# Changes to a minibinder for a Leptospira YwqK family antitoxin

The target is a YwqK family antitoxin from a Leptospira toxin-antitoxin system.

Target sequence: MELSEDSNHFLLYQGKPLTGILVQKSPILLEIYETEFYKGVPHGRYTTKKENGTLMEERNVRYGQKHGKQISYFENGNLRQKSEFDNGKPIGESIDYFDNGQMATYQTFYDSGKPKVTKKWNKRGQIYLNHVFLETGESFGRPGSKLCDPIPEEEKNLP

Starting binder: MPSGAAALSFRMRRFAGRLQILVFDGPVLVVISLPEDPRDDPYPDERRRLILAYLAELEPRVAGDPELRERLETIERIVRAHYAER

The predicted pose of the binder on its target:
Amino acid sequence: MELSEDSNHFLLYQGKPLTGILVQKSPILLEIYETEFYKGVPHGRYTTKKENGTLMEERNVRYGQKHGKQISYFENGNLRQKSEFDNGKPIGESIDYFDNGQMATYQTFYDSGKPKVTKKWNKRGQIYLNHVFLETGESFGRPGSKLCDPIPEEEKNLP
Amino acid sequence: MPSGAAALSFRMRRFAGRLQILVFDGPVLVVISLPEDPRDDPYPDERRRLILAYLAELEPRVAGDPELRERLETIERIVRAHYAER
């Protein structure tokens, strides 16, 4: 297979911008990468799987930037991380888990993409960070408290 | 000129939110794909171990070529920095 890039980082196959699915294998990591391209730019779905078929991650991109859902898994199949992006900007909720299925980090974002609420737990389920940030990036609060705005009730619950 | 080093070269590229390190080892291509954000790395402990072990196996093959040795050391530094931000 003949791959190259032009000066604008467009992926070329036999001299033409690639539209289709690029499959790459890593023999040292035993991983298979599948990336959708449109006219030489990553656009659509990206997946990484172990050679044994285990799905490690499934992500979406639009014109080279994160766009849509981003999901990854631990080797045991438990959800590791999920988030959503709007053309490179985080939106909605971003959640990381421990490999035992318990929530590790919960985050929400302002329209600017800056963090709004951030909660973190240890592996024993004990919250040790619970901050509300001003849109300037400054935070208020102490671990386990919220100084300026109430924490939404659904964000107080652990999975 | 070492025969092993004559068949070995490195290339790096960025795309799809990833940094890829391409190792050309004669007719074999080894791909190392790192997310640009280290927090997106799904299996950081296993991947760190496997990648660094592989790169260490290349060290004697480039020892006689200062330019390739410097490139390999740079790649090792990038990989170590990536996993240190975890």

All structures and binding outcomes here come from computation, not experiment.

## A16G

Binder loop residue A16 rests against target P42; what happens with glycine there? The change is expected to reduce affinity. The mutant cannot be placed reliably on the target, perhaps because glycine removes a methyl contact and loosens the loop.

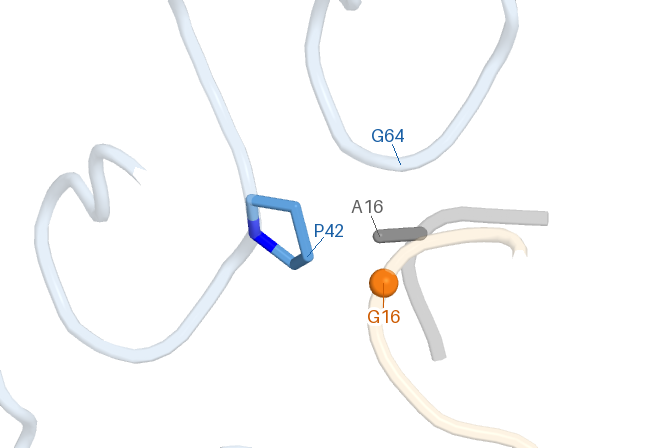
A16G laid onto the earlier pose near target P42 and G64, with old side chains gray, new ones orange and target residues blue. In every panel, a dashed line is a polar contact in that particular model; the text counts only contacts that most of the models share.

## D41T

What does threonine do at binder loop residue D41, whose backbone hydrogen-bonds to target R80? It is expected to reduce affinity. The mutant's pose is uncertain; a β-branched residue may distort this loop.

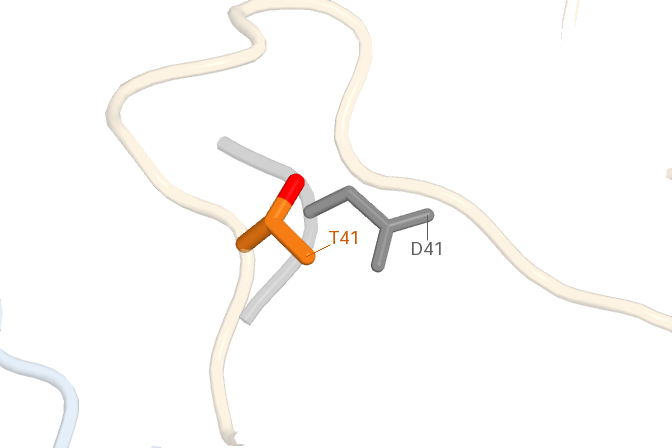
D41T, with no target residue close enough to draw.

## V31A

In the binder's third strand, V31 makes a backbone hydrogen bond to target S26; how does alanine compare? This mutant is expected to enhance affinity and becomes the working design.

A31 keeps that bond, nestles against target Q24 and Y33, and hydrogen-bonds backbone to backbone with target K25. Binder S33 gains a backbone bond to target Y33, while binder P42 loses its bond to target R80. The smaller side chain probably lets the strands draw closer.

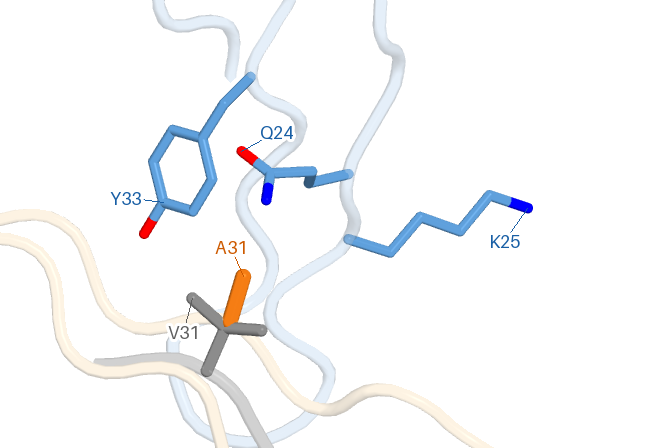
V31A beside target Q24, K25 and Y33.

## R13S and A16N

Binder R13, in the first strand, grazes target E5, L11 and Q24, while A16 now skims target Y46, V61 and G64. What if they become serine and asparagine? Together they are expected to reduce affinity.

S13 has no lasting contact, and N16 skims the same residues as alanine. Binder R11 gains a salt bridge to target E5, but S33 loses its bond to target Y33. Neither change can be blamed alone.

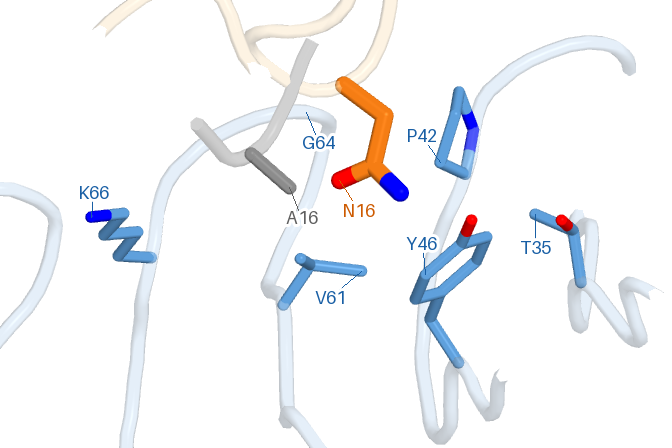
A16N among target P42, Y46, V61 and G64.

## S3R

How does arginine fare at binder S3, a loop residue with no stable target contact? Expected affinity is about the same. R3 also stays clear of the target, which probably explains the tolerance, although the bridge between binder R11 and target E5 appears again.

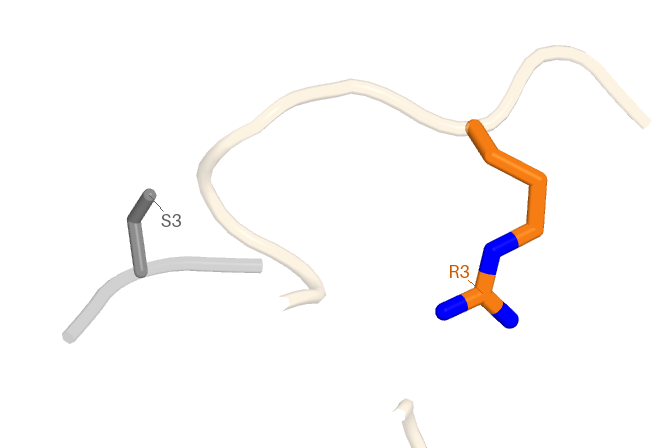
S3R with the old binder laid onto the new pose and no target residue close enough to draw.

## I51L

I51, in the binder's first helix, lightly contacts target I28 and L29; what follows from using its isomer? Leucine is expected to reduce affinity.

L51 brushes only I28, and binder I32 loses its contact with that residue, though binder R13 gains a bridge to target E5. Side-chain shape seems to matter at this hydrophobic patch.

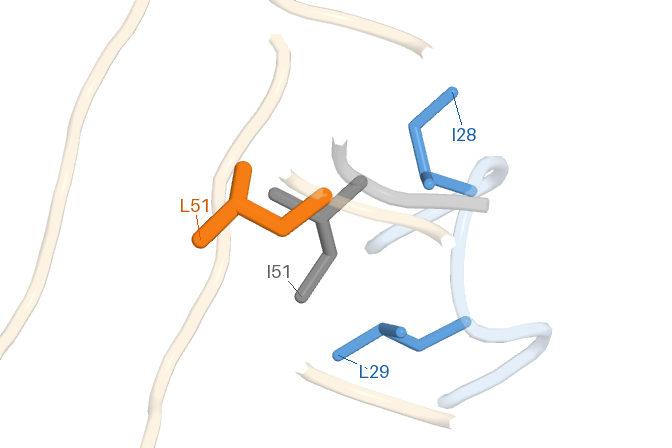
I51L beside target I28 and L29.

## R13P

What happens when proline replaces binder R13, with its faint contacts to target E5, L11 and Q24? Affinity is expected to hold roughly steady. P13 grazes only E5, and binder R39 comes near the like-charged target K120. The arginine at 13 apparently contributes little.

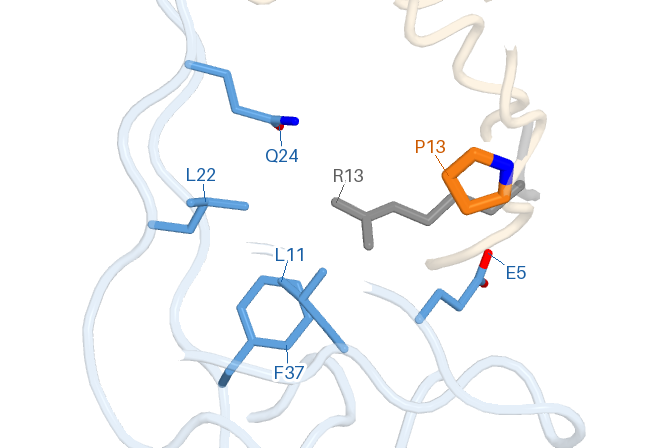
R13P near target E5, L11 and Q24.

## A16Y

Binder A16 skims target Y46, V61 and G64; what would tyrosine do there? The model expects it to reduce affinity.

Y16 presses against all of these and target P42, and binder R11 and R13 bridge to target E5. However, hydrogen bonds vanish between binder Q20 and target Q24, and between binder A31 and target K25. The ring may gain local contact by displacing the strands.

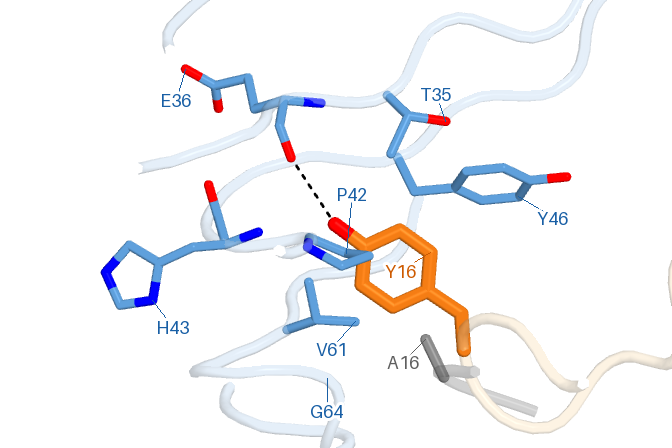
A16Y among target P42, Y46, V61 and G64.

## G17Q and I51L

Binder loop residue G17 has no persistent target contact, and I51 brushes target I28 and L29. How do glutamine and leucine fare together? The pair is expected to reduce affinity sharply.

Q17 lies against target K66, and L51 grazes only target L29. Since I51L alone costs less, G17Q probably adds to the loss, perhaps because the turn needs glycine's flexibility.

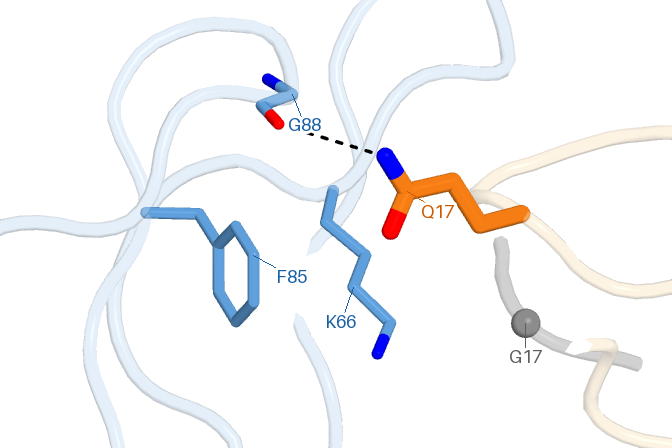
G17Q near target K66, F85 and G88.

## F15L

What does leucine do at binder F15, a first-strand residue resting on target P42? Little shift in affinity is expected. L15 contacts target T35, F37 and P42, suggesting that either hydrophobic side chain can cover this surface.

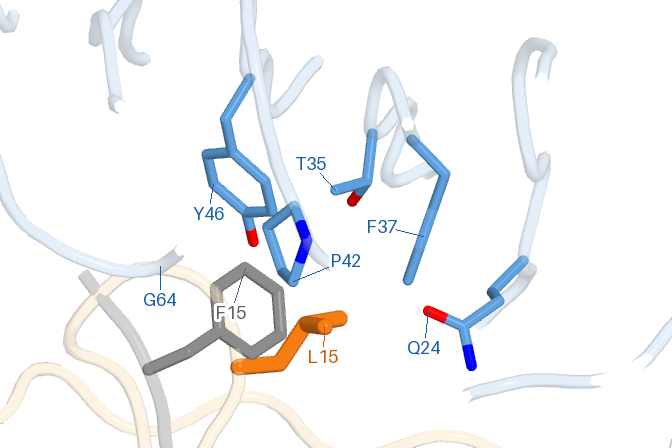
F15L beside target T35, F37 and P42.

## R47Q

Binder helix residue R47 leans on target L29 and forms a salt bridge with target E31; what if it becomes glutamine? A large reduction in affinity is expected. No dependable pose emerges, plausibly because the shorter, neutral side chain cannot supply the bridge.

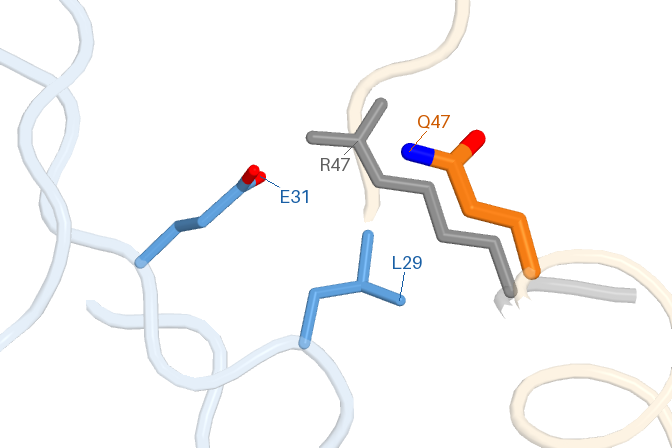
R47Q beside target L29 and E31.

## R18L

In the binder's second strand, R18 lies against target Y46; how does leucine compare? It is expected to enhance affinity greatly, and this mutant becomes the working design.

L18 contacts both Y46 and target R59. Binder A16 gains a backbone hydrogen bond to R59, while binder Y43 loses contact with target M56. Leucine probably keeps the hydrophobic contact while removing a positive charge beside R59, where the starting design shows possible repulsion.

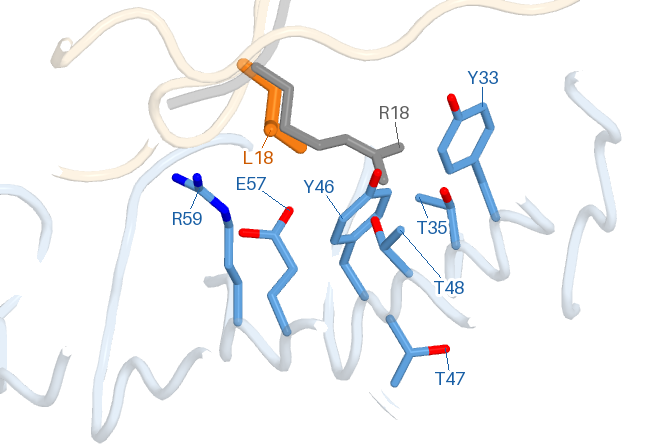
R18L near target Y46, E57 and R59.

## D40P and Y43E

In a binder loop, D40 now makes a backbone hydrogen bond to target R80, while Y43 touches target E75 and hydrogen-bonds to its backbone. What do proline and glutamate bring? Jointly they are expected to enhance affinity, and both enter the working design.

P40 keeps the R80 bond, though binder R39 loses its own, and E43 sits near the like-charged E75. Binder D37 gains salt bridges to target R59 and K66, despite approaching target E57. A reshaped loop may explain the gain, but neither change is tested alone.

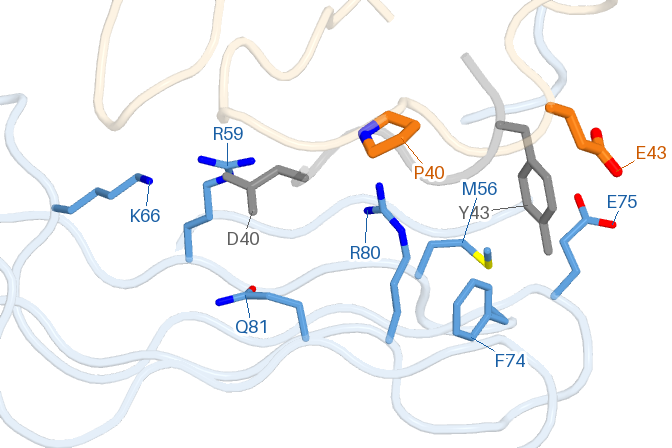
D40P and Y43E near target R59, K66, E75 and R80.

## L18Y and R39F

Binder L18 contacts target Y46 and R59, while loop residue R39 lies along target R80 and Q81 and bridges to target D96. What if both become aromatic? This mutant is expected to reduce affinity steeply.

Y18 keeps leucine's contacts and adds a hydrogen bond to target E57, while F39 merely rests on D96. Binder Q20 regains its bond to target Q24, but A16 loses contact with target K66. Crowding or the lost bridge could be responsible; the changes cannot be separated.

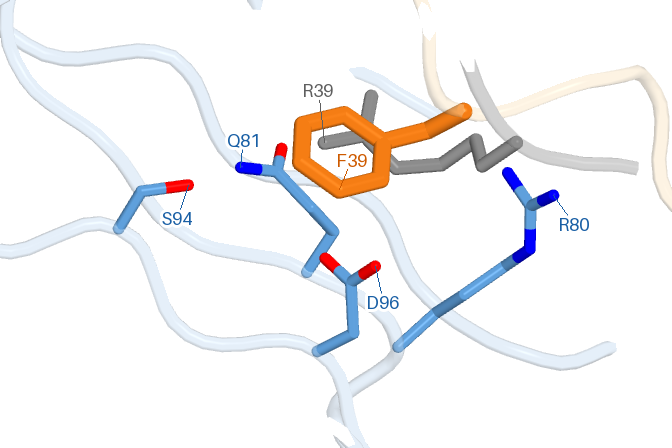
R39F near target R80, Q81 and D96.

## A16E

Binder A16 now sits against target V61 and K66, with backbone hydrogen bonds to target R59 and G64. How does glutamate fare? It is expected to reduce affinity severely. The pose becomes unreliable, suggesting too little room for a long, charged side chain despite the positive neighbors.

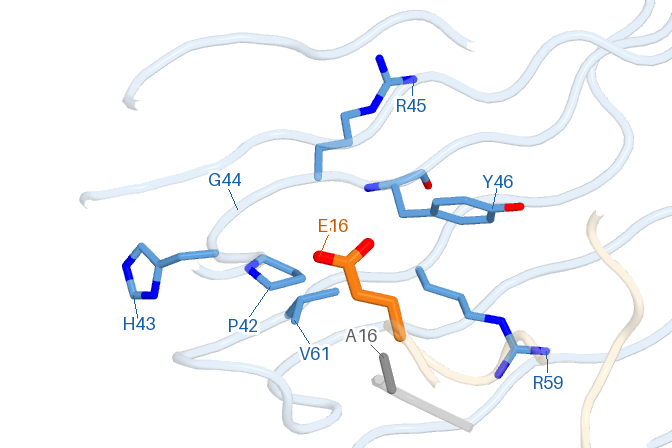
A16E laid onto the earlier pose near target Y46, R59 and V61.

## R11L

What happens with leucine at binder R11, a first-strand residue just grazing target E5? Affinity is expected to fall markedly. The model finds no convincing pose, which so faint a contact does not explain.

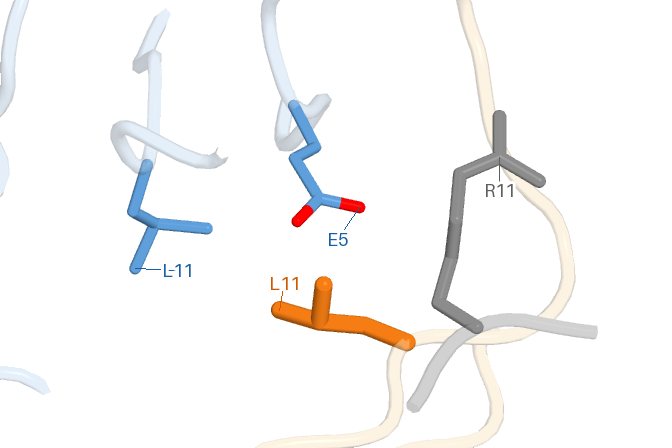
R11L near target E5 and L11.

## L22S and R39L

Binder L22, in the second strand, brushes target Q24, while R39 contacts target R80 and Q81 and bridges to target D96. What do serine and leucine do there? Expected affinity hardly moves, so neither change is kept.

S22 hydrogen-bonds to Q24, and L39 only grazes R80. Binder R13 gains contact with target L11, binder P40 meets target F98, and binder E43 bridges to R80. These gains may offset the lost D96 bridge, which appears replaceable.

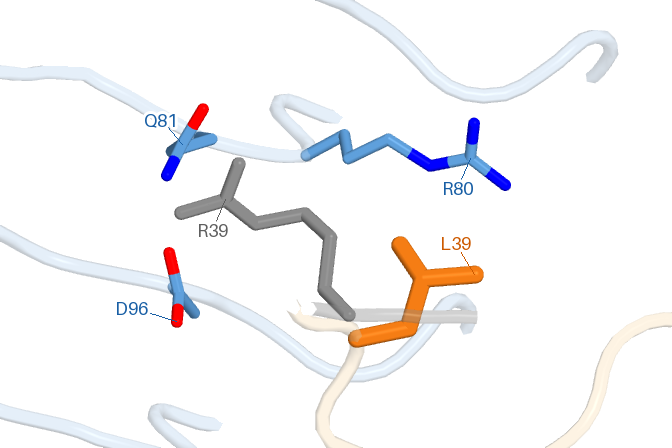
R39L near target R80, Q81 and D96.

## L29V

Binder L29, in the third strand, lightly touches target Q24 and K25; how does valine compare? It is expected to reduce affinity substantially. V29 grazes target M1 and K25, a small shift that does not account for the loss.

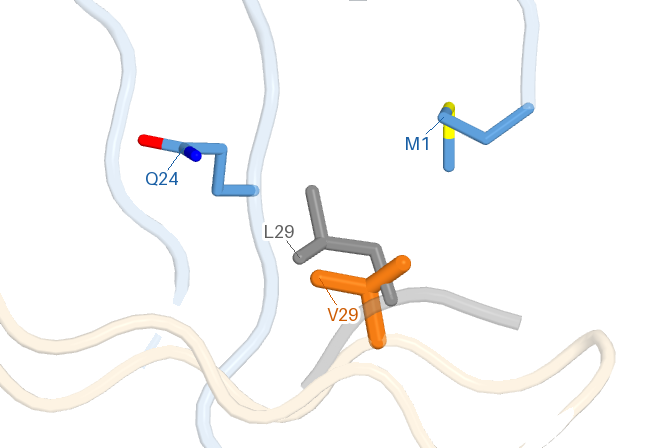
L29V near target M1 and Q24.

## What this target wants from a binder

The best design carries V31A, R18L, D40P and Y43E, and is predicted to bind far more strongly than the start.

Final binder: MPSGAAALSFRMRRFAGLLQILVFDGPVLVAISLPEDPRPDPEPDERRRLILAYLAELEPRVAGDPELRERLETIERIVRAHYAER

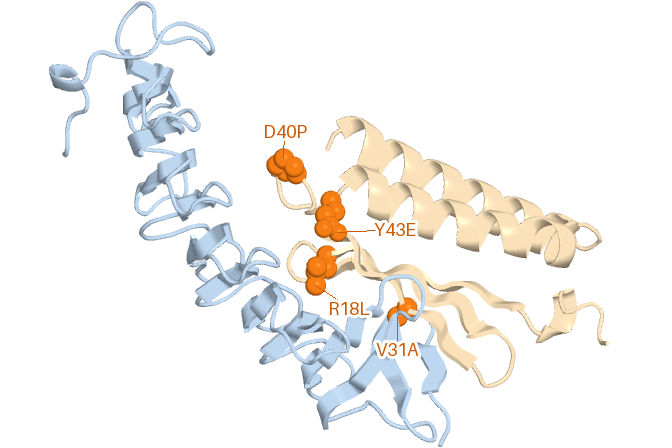
The final complex, with the target pale blue, the binder pale orange and changed side chains as orange spheres.

The predictions favor alanine at binder positions 16 and 31, where the backbone hydrogen-bonds to the target, and leucine at 18 against target Y46 and R59. Position 15 accepts phenylalanine or leucine. Binder V30, I32, L50, I51 and Y54 provide hydrophobic cover for target P27, I28 and L29, with isoleucine preferred over leucine at 51.

The predictions also favor binder R47 opposite target E31, and the P40 and E43 pair, with which binder D37 reaches target R59 and K66. Binder positions 3 and 13 look tolerant.

They disfavor glycine or bulkier residues at binder 16, glutamine at 47, threonine at 41, the aromatic pair at 18 and 39, and probably glutamine at 17. Binder R11 and L29 appear worth keeping despite their faint contacts.